Editing a nanobody against FolC

The target is the FolC bifunctional protein of Blattabacterium sp., possibly a single domain of it, and the binder is a nanobody of 122 residues.

Target sequence: MVNKQLKKESYEKLHLVLGFVREKKVDKLLKHFPVESFYYFCQPNIDRKYSIYDLIILINKLFKNRDRINFYPSVIKAFLYAKSKASKNDLILISGSTFVVSEILLYYKNFFLTFE

Starting nanobody: QVQLVESGGGVVQAGGSLRLSCAASGSSSSPPAMAWYRQAPGNVRRLVAAIGAKGDRTNYEDSVRGRFTISRDNAENTVSLQMNSLKPEDTAIYYCNVYFLNLTRERIEDSWGQGTQVTVSS

The site on the target combines a helix carrying I52, Y53, I56, I57 and N60 with a strand carrying F71 and Y72, followed by P73. Around these lie the target's R66, in a loop, and K77 and Y81, in another helix.

Every structure and outcome here comes from computer prediction, and none from an assay. Numbering is sequential along each chain and follows no antibody scheme. Each round edits the current lead, the best nanobody so far.

Round 1. Does combining A to P at position 33, I to T at position 51 and Y to H at position 99 reduce affinity? The binder's A33 and I51 only graze the target helix, while its Y99, in CDR3, rests on target I56, N60 and F71 and hydrogen-bonds to N60 and R66.

Result: Yes, predicted affinity falls sharply, and the starting design stays. No reliable binding pose emerges. Histidine may be too short to replace tyrosine, but the edits cannot be judged separately.

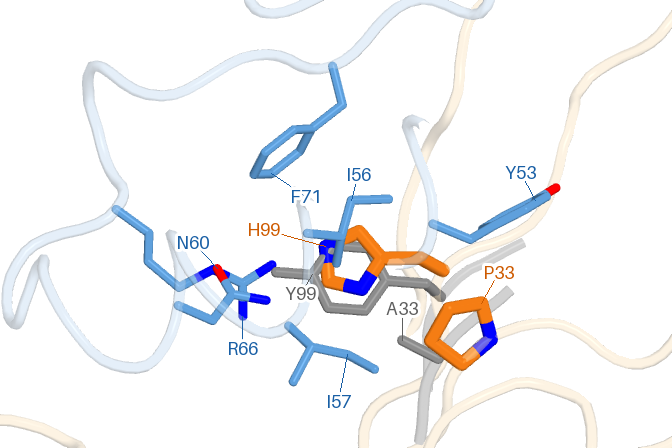
Y to H at position 99 and A to P at position 33, old side chains gray and new ones orange, with target I56, N60 and R66 in blue. Dashes in these pictures mark polar contacts in a single prediction; some don't hold up in repeat predictions, and the text doesn't count them.

Round 2. In which direction does R to I at position 107 shift affinity? This CDR3 arginine lies against target Y72 and Y81 and hydrogen-bonds to N70 and Y81.

Result: Downward; predicted affinity drops steeply, and the edit is discarded. The variant cannot be placed with confidence. A short, branched side chain probably lacks arginine's reach across the target's tyrosines.

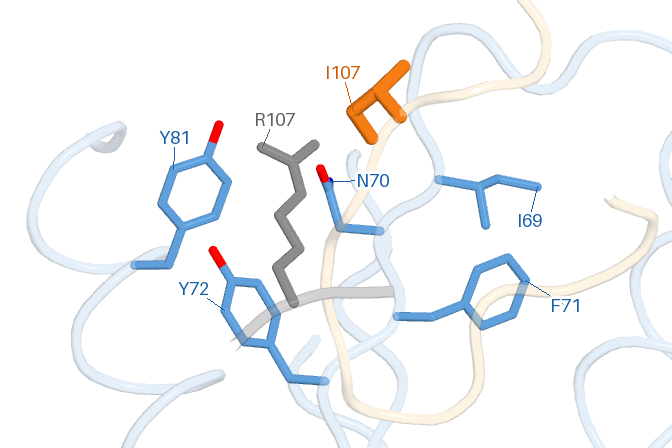
R to I at position 107, laid onto the earlier pose, with target N70, Y72 and Y81.

Round 3. Are N to Q at position 59, E to Q at position 106 and R to K at position 107 together expected to enhance or reduce affinity? Binder N59 touches target I57 and K61, binder E106 forms a salt bridge with target K77, and binder R107 lies on target Y72 and Y81.

Result: They are expected to reduce it greatly and are dropped. The pose is uncertain. Although the edits look conservative, they remove a negative charge and arginine's flat tip, either of which may matter.

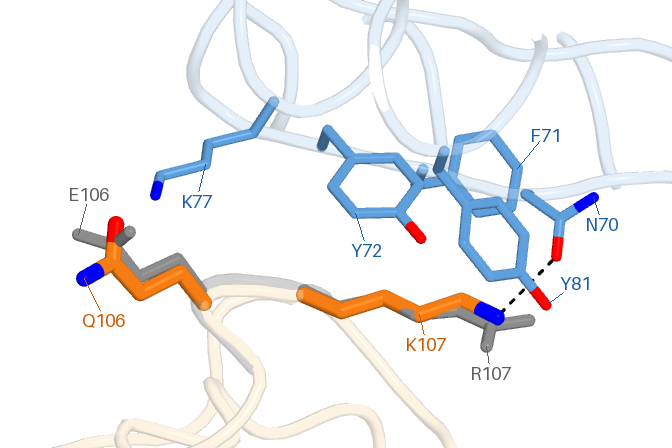
R to K at position 107 and E to Q at position 106, with target Y72, K77 and Y81.

Round 4. Does I to F at position 108 reduce affinity? This CDR3 isoleucine sits among target I52, Y53, I56, F71 and P73, its backbone hydrogen-bonded to that of F71.

Result: No, predicted affinity rises greatly, and this becomes the current lead. Phenylalanine keeps those contacts and adds target Y72, suggesting that its ring better fills the hydrophobic patch between helix and strand. Binder R107 loses its hydrogen bonds, while binder R105 gains a backbone hydrogen bond to target Y81.

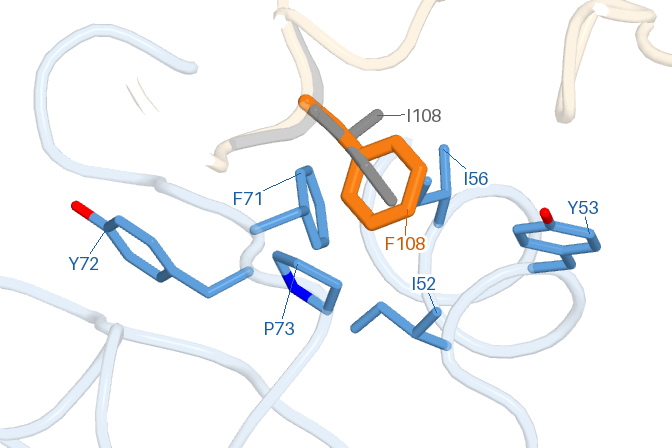
I to F at position 108, with target I52, Y53, I56, F71, Y72 and P73.

Round 5. Which way does P to S at position 32 move affinity? In the current lead, this CDR1 proline leans on target Y53 and I56.

Result: Upward; modelled affinity rises, and the edit is kept. Serine touches only target Y53, but binder A33 and A50 now settle against target I56 and I57 respectively, while binder Y99 eases off target N60. A more flexible loop may seat better on the helix.

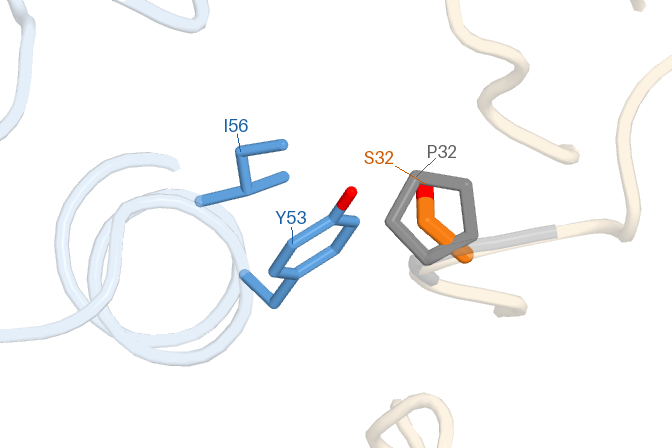
P to S at position 32, with target Y53 and I56.

Round 6. Is F to A at position 108 expected to be affinity-enhancing or affinity-reducing? The ring spans the target's hydrophobic patch from I52 to P73.

Result: It is expected to be strongly reducing, so phenylalanine stays. No dependable pose is found, plausibly because a methyl group leaves the patch unfilled.

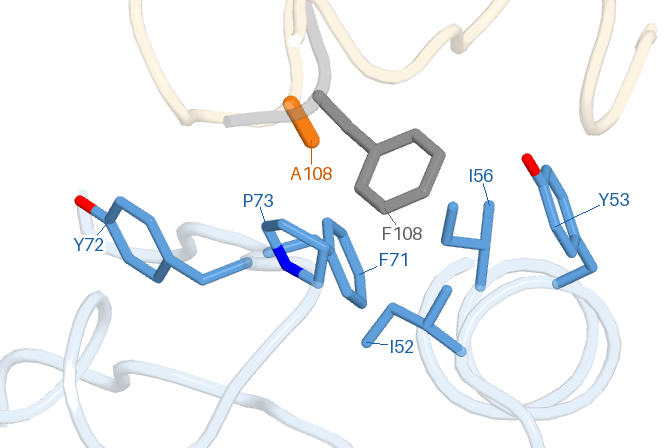
F to A at position 108, with target I52, I56, F71 and P73.

Round 7. Does P to E at position 31 reduce affinity? This CDR1 proline has no consistent contact with the target.

Result: Yes, computed affinity decreases, and the current lead stands. Glutamate reaches target Y53, but binder S32 loses that contact, and binder A33 and N59 no longer rest on target I57. The new contact may come at the expense of the fit along the helix.

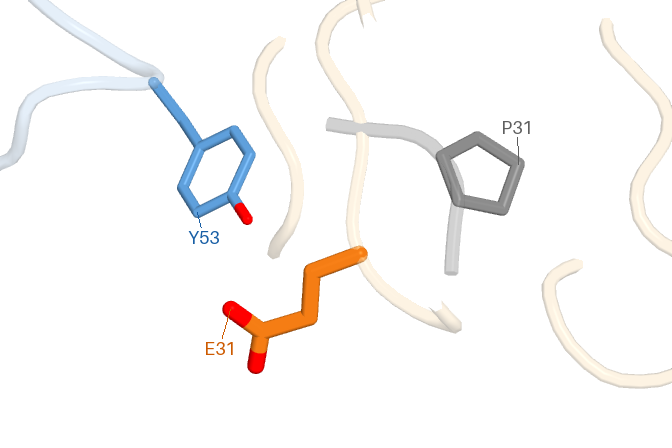
P to E at position 31, with the old binder laid onto the new pose beside target Y53.

Round 8. In which direction does A to N at position 53 shift affinity? This CDR2 alanine makes no lasting target contact.

Result: Neither; predicted affinity is about the same, and the edit is set aside. Asparagine meets target Y53 and binder Y99 regains its packing against target N60, apparently to little effect.

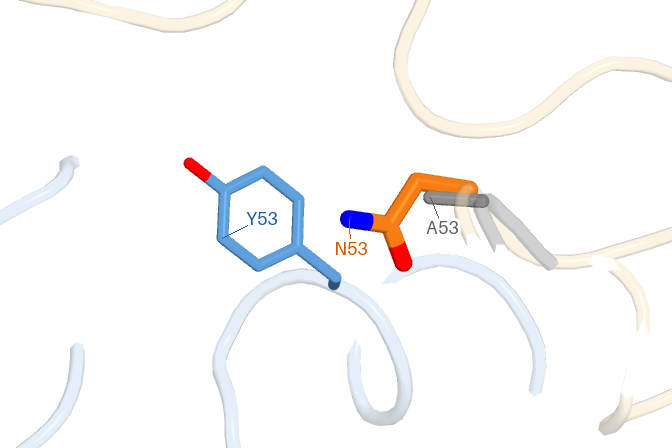
A to N at position 53, with target Y53.

Round 9. Should A to N at position 53, R to I at position 107 and F to I at position 108 together enhance or reduce affinity? Binder A53 is free of steady contacts, while binder R107 covers target Y72 and Y81 and binder F108 occupies the hydrophobic patch.

Result: A large reduction is expected, and the set is rejected. The asparagine touches target Y53, but position 107 loses target Y81 and position 108 loses target I56. Rounds 2, 4 and 8 point to the isoleucines as the likely cause.

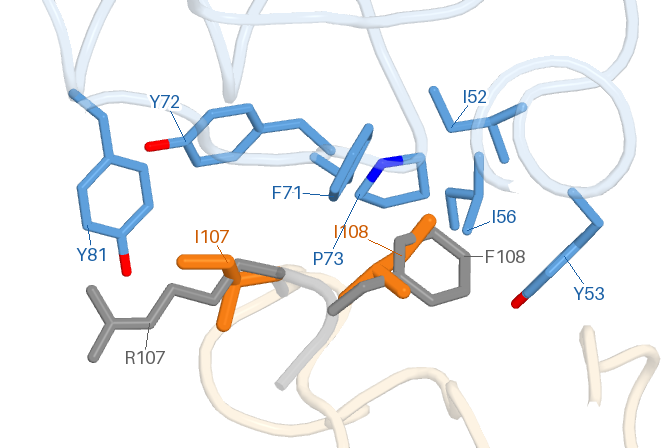
F to I at position 108 and R to I at position 107, with target I56, F71, Y72 and Y81.

Round 10. Does combining R to T at position 57, Y to N at position 99 and F to Y at position 108 reduce affinity? Binder R57 touches target D54 and I57. Binder Y99 and F108 share target I56 and F71, and the tyrosine hydrogen-bonds to target N60 and R66.

Result: Yes, predicted affinity decreases greatly, and none is kept. Without a trustworthy pose, the cause is unclear. Shorter side chains may lose contact, or the added hydroxyl may suit the hydrophobic patch poorly.

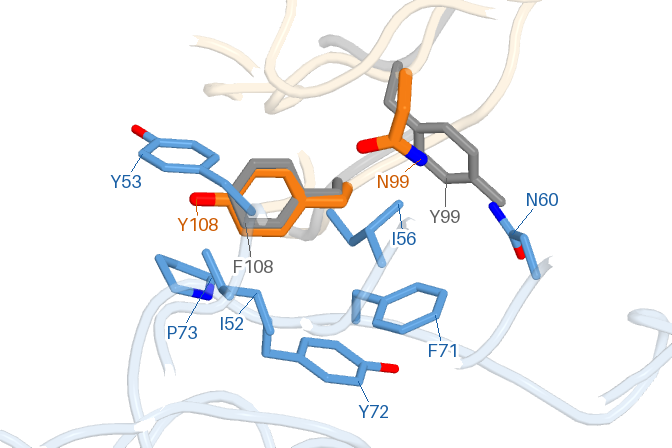
F to Y at position 108 and Y to N at position 99, with target I56, N60 and F71.

Round 11. Which way do P to E at position 31, A to N at position 53 and R to Y at position 105 move affinity? Binder P31 and A53 lack steady contacts, and binder R105 makes a backbone hydrogen bond to target Y81.

Result: Upward; predicted affinity rises, and all three enter the current lead. The new tyrosine keeps the backbone bond, the asparagine rests on target Y53, and the glutamate brushes it. Binder Y99 gains packing against target N60 and R66, though binder S32, A33 and N97 each lose a contact. Neither of the first two edits helped alone, so the gain may come from position 105 or from the combination.

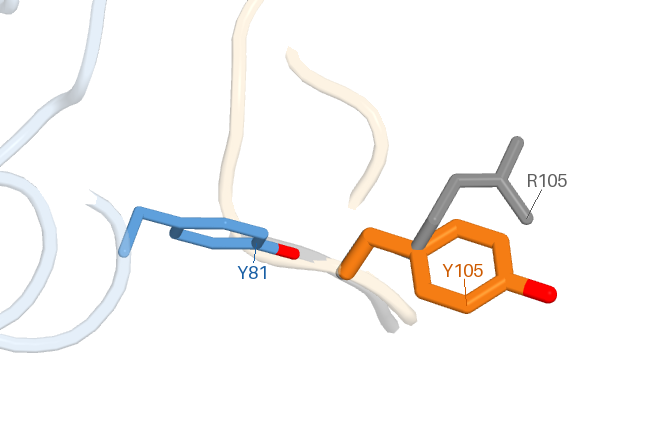
R to Y at position 105, with target Y81.

Round 12. Is E to K at position 106 expected to enhance or reduce affinity? The glutamate forms a salt bridge with target K77.

Result: It is expected to reduce it severely, so glutamate stays. No convincing pose emerges. Reversing the charge probably turns attraction to target K77 into repulsion.

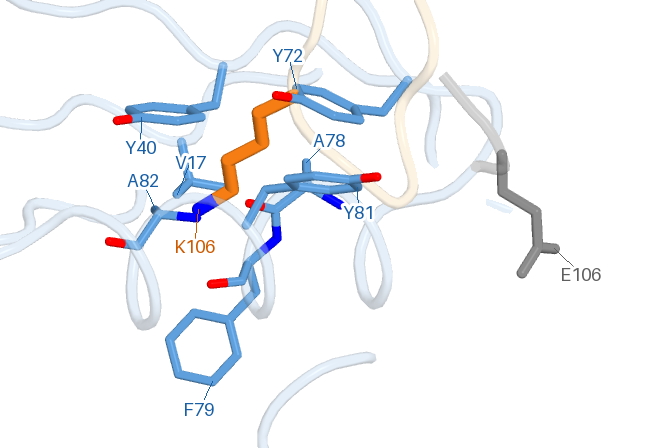
E to K at position 106, laid onto the earlier pose, with target Y72, A78 and Y81.

Round 13. Does N to S at position 59 reduce affinity? This CDR2 asparagine hydrogen-bonds to the backbone of target I57 and lies against target K61.

Result: No, modelled affinity holds roughly steady, and the current lead is unchanged. Serine only skims target K61, so the asparagine's contacts appear to contribute little.

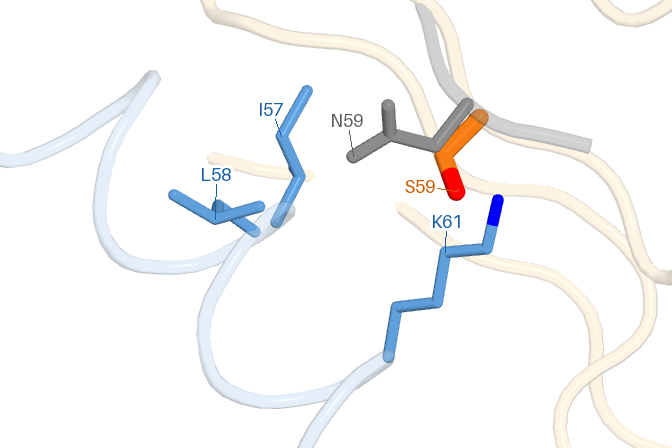
N to S at position 59, with target I57, L58 and K61.

Round 14. In which direction do Y to W at position 99, E to D at position 106 and F to V at position 108 shift affinity? Binder Y99 contacts target I56, N60, R66 and F71, binder E106 pairs with target K77, and binder F108 fills the hydrophobic patch.

Result: Downward; computed affinity drops, and the edits are discarded. Tryptophan loses target N60 and the hydrogen bond to R66, aspartate touches target K77 without a salt bridge, and valine misses target I52, Y72 and P73. Any of these losses may outweigh the contacts gained elsewhere with target Y50 and Y53.

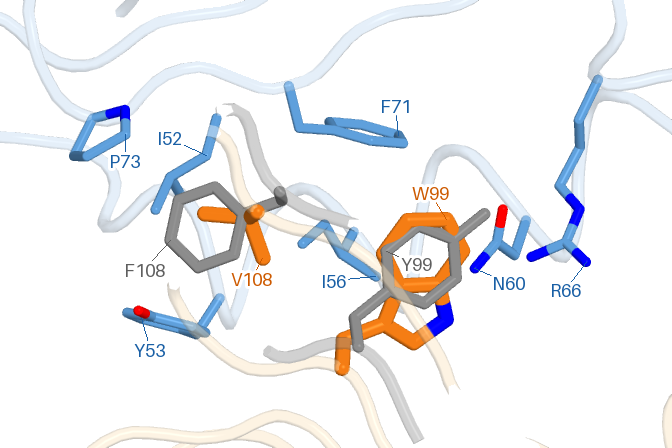
F to V at position 108 and Y to W at position 99, with target I52, I56, N60, R66 and F71.

Round 15. Is A to T at position 50 expected to be affinity-enhancing or affinity-reducing? This CDR2 alanine sits against target I57.

Result: It is expected to be strongly reducing, and alanine stays. Threonine still touches target I57, while binder N59 loses its contacts and binder D56 moves away from the like-charged target D54. Given round 13, these changes hardly explain so large a drop; the branched side chain may crowd the helix.

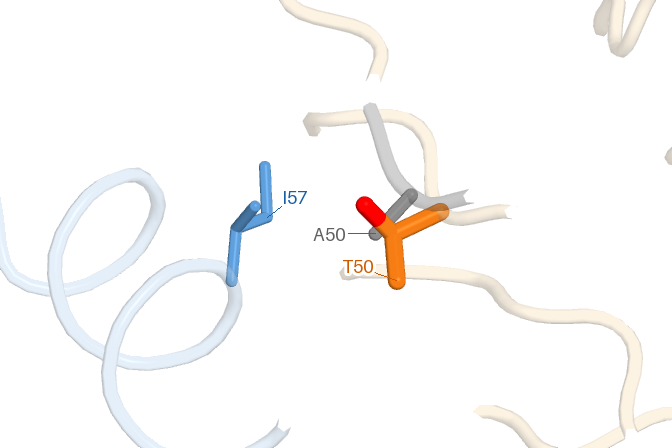
A to T at position 50, with target I57.

Round 16. Does Y to T at position 99 reduce affinity? The tyrosine lies across target I56, N60, R66 and F71 and hydrogen-bonds to R66.

Result: Yes, predicted affinity decreases, and tyrosine stays. Threonine reaches only target I56. Binder Y37 picks up a hydrogen bond to target R66, which seemingly cannot make up for the missing ring.

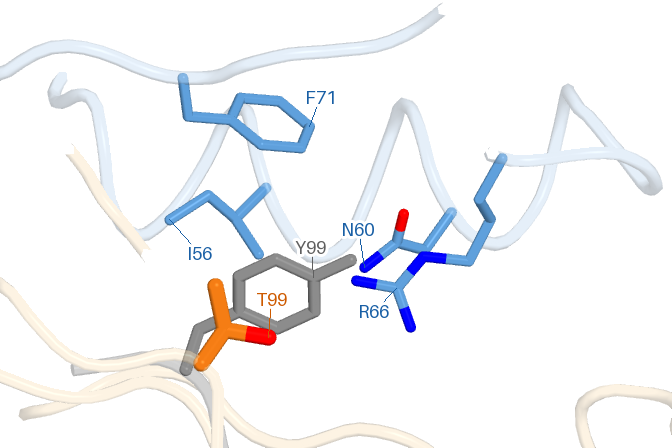
Y to T at position 99, with target I56, N60, R66 and F71.

The best design overall comes from round 11 and is predicted to bind far better than the start. It carries P to E at position 31, P to S at position 32, A to N at position 53, R to Y at position 105 and I to F at position 108.

Final nanobody: QVQLVESGGGVVQAGGSLRLSCAASGSSSSESAMAWYRQAPGNVRRLVAAIGNKGDRTNYEDSVRGRFTISRDNAENTVSLQMNSLKPEDTAIYYCNVYFLNLTYERFEDSWGQGTQVTVSS

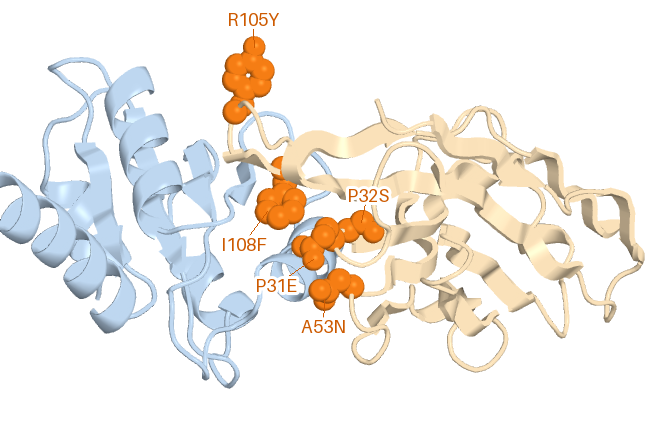
The final complex, target pale blue and binder pale orange, with side chains that differ from the start as orange spheres.

What does this target want from a binder? The predictions favor an interface carried by CDR3: phenylalanine at 108 to fill the hydrophobic patch, tyrosine at 99 to combine packing with hydrogen bonding, glutamate at 106 to pair with target K77, and arginine at 107 to stretch across target Y72 and Y81. Along the target helix, they favor a small alanine at binder position 50 and serine over proline at 32, with some freedom at 53 and 59. They argue against smaller side chains at 99 or 108, a positive charge at 106, isoleucine at 107 and threonine at 50.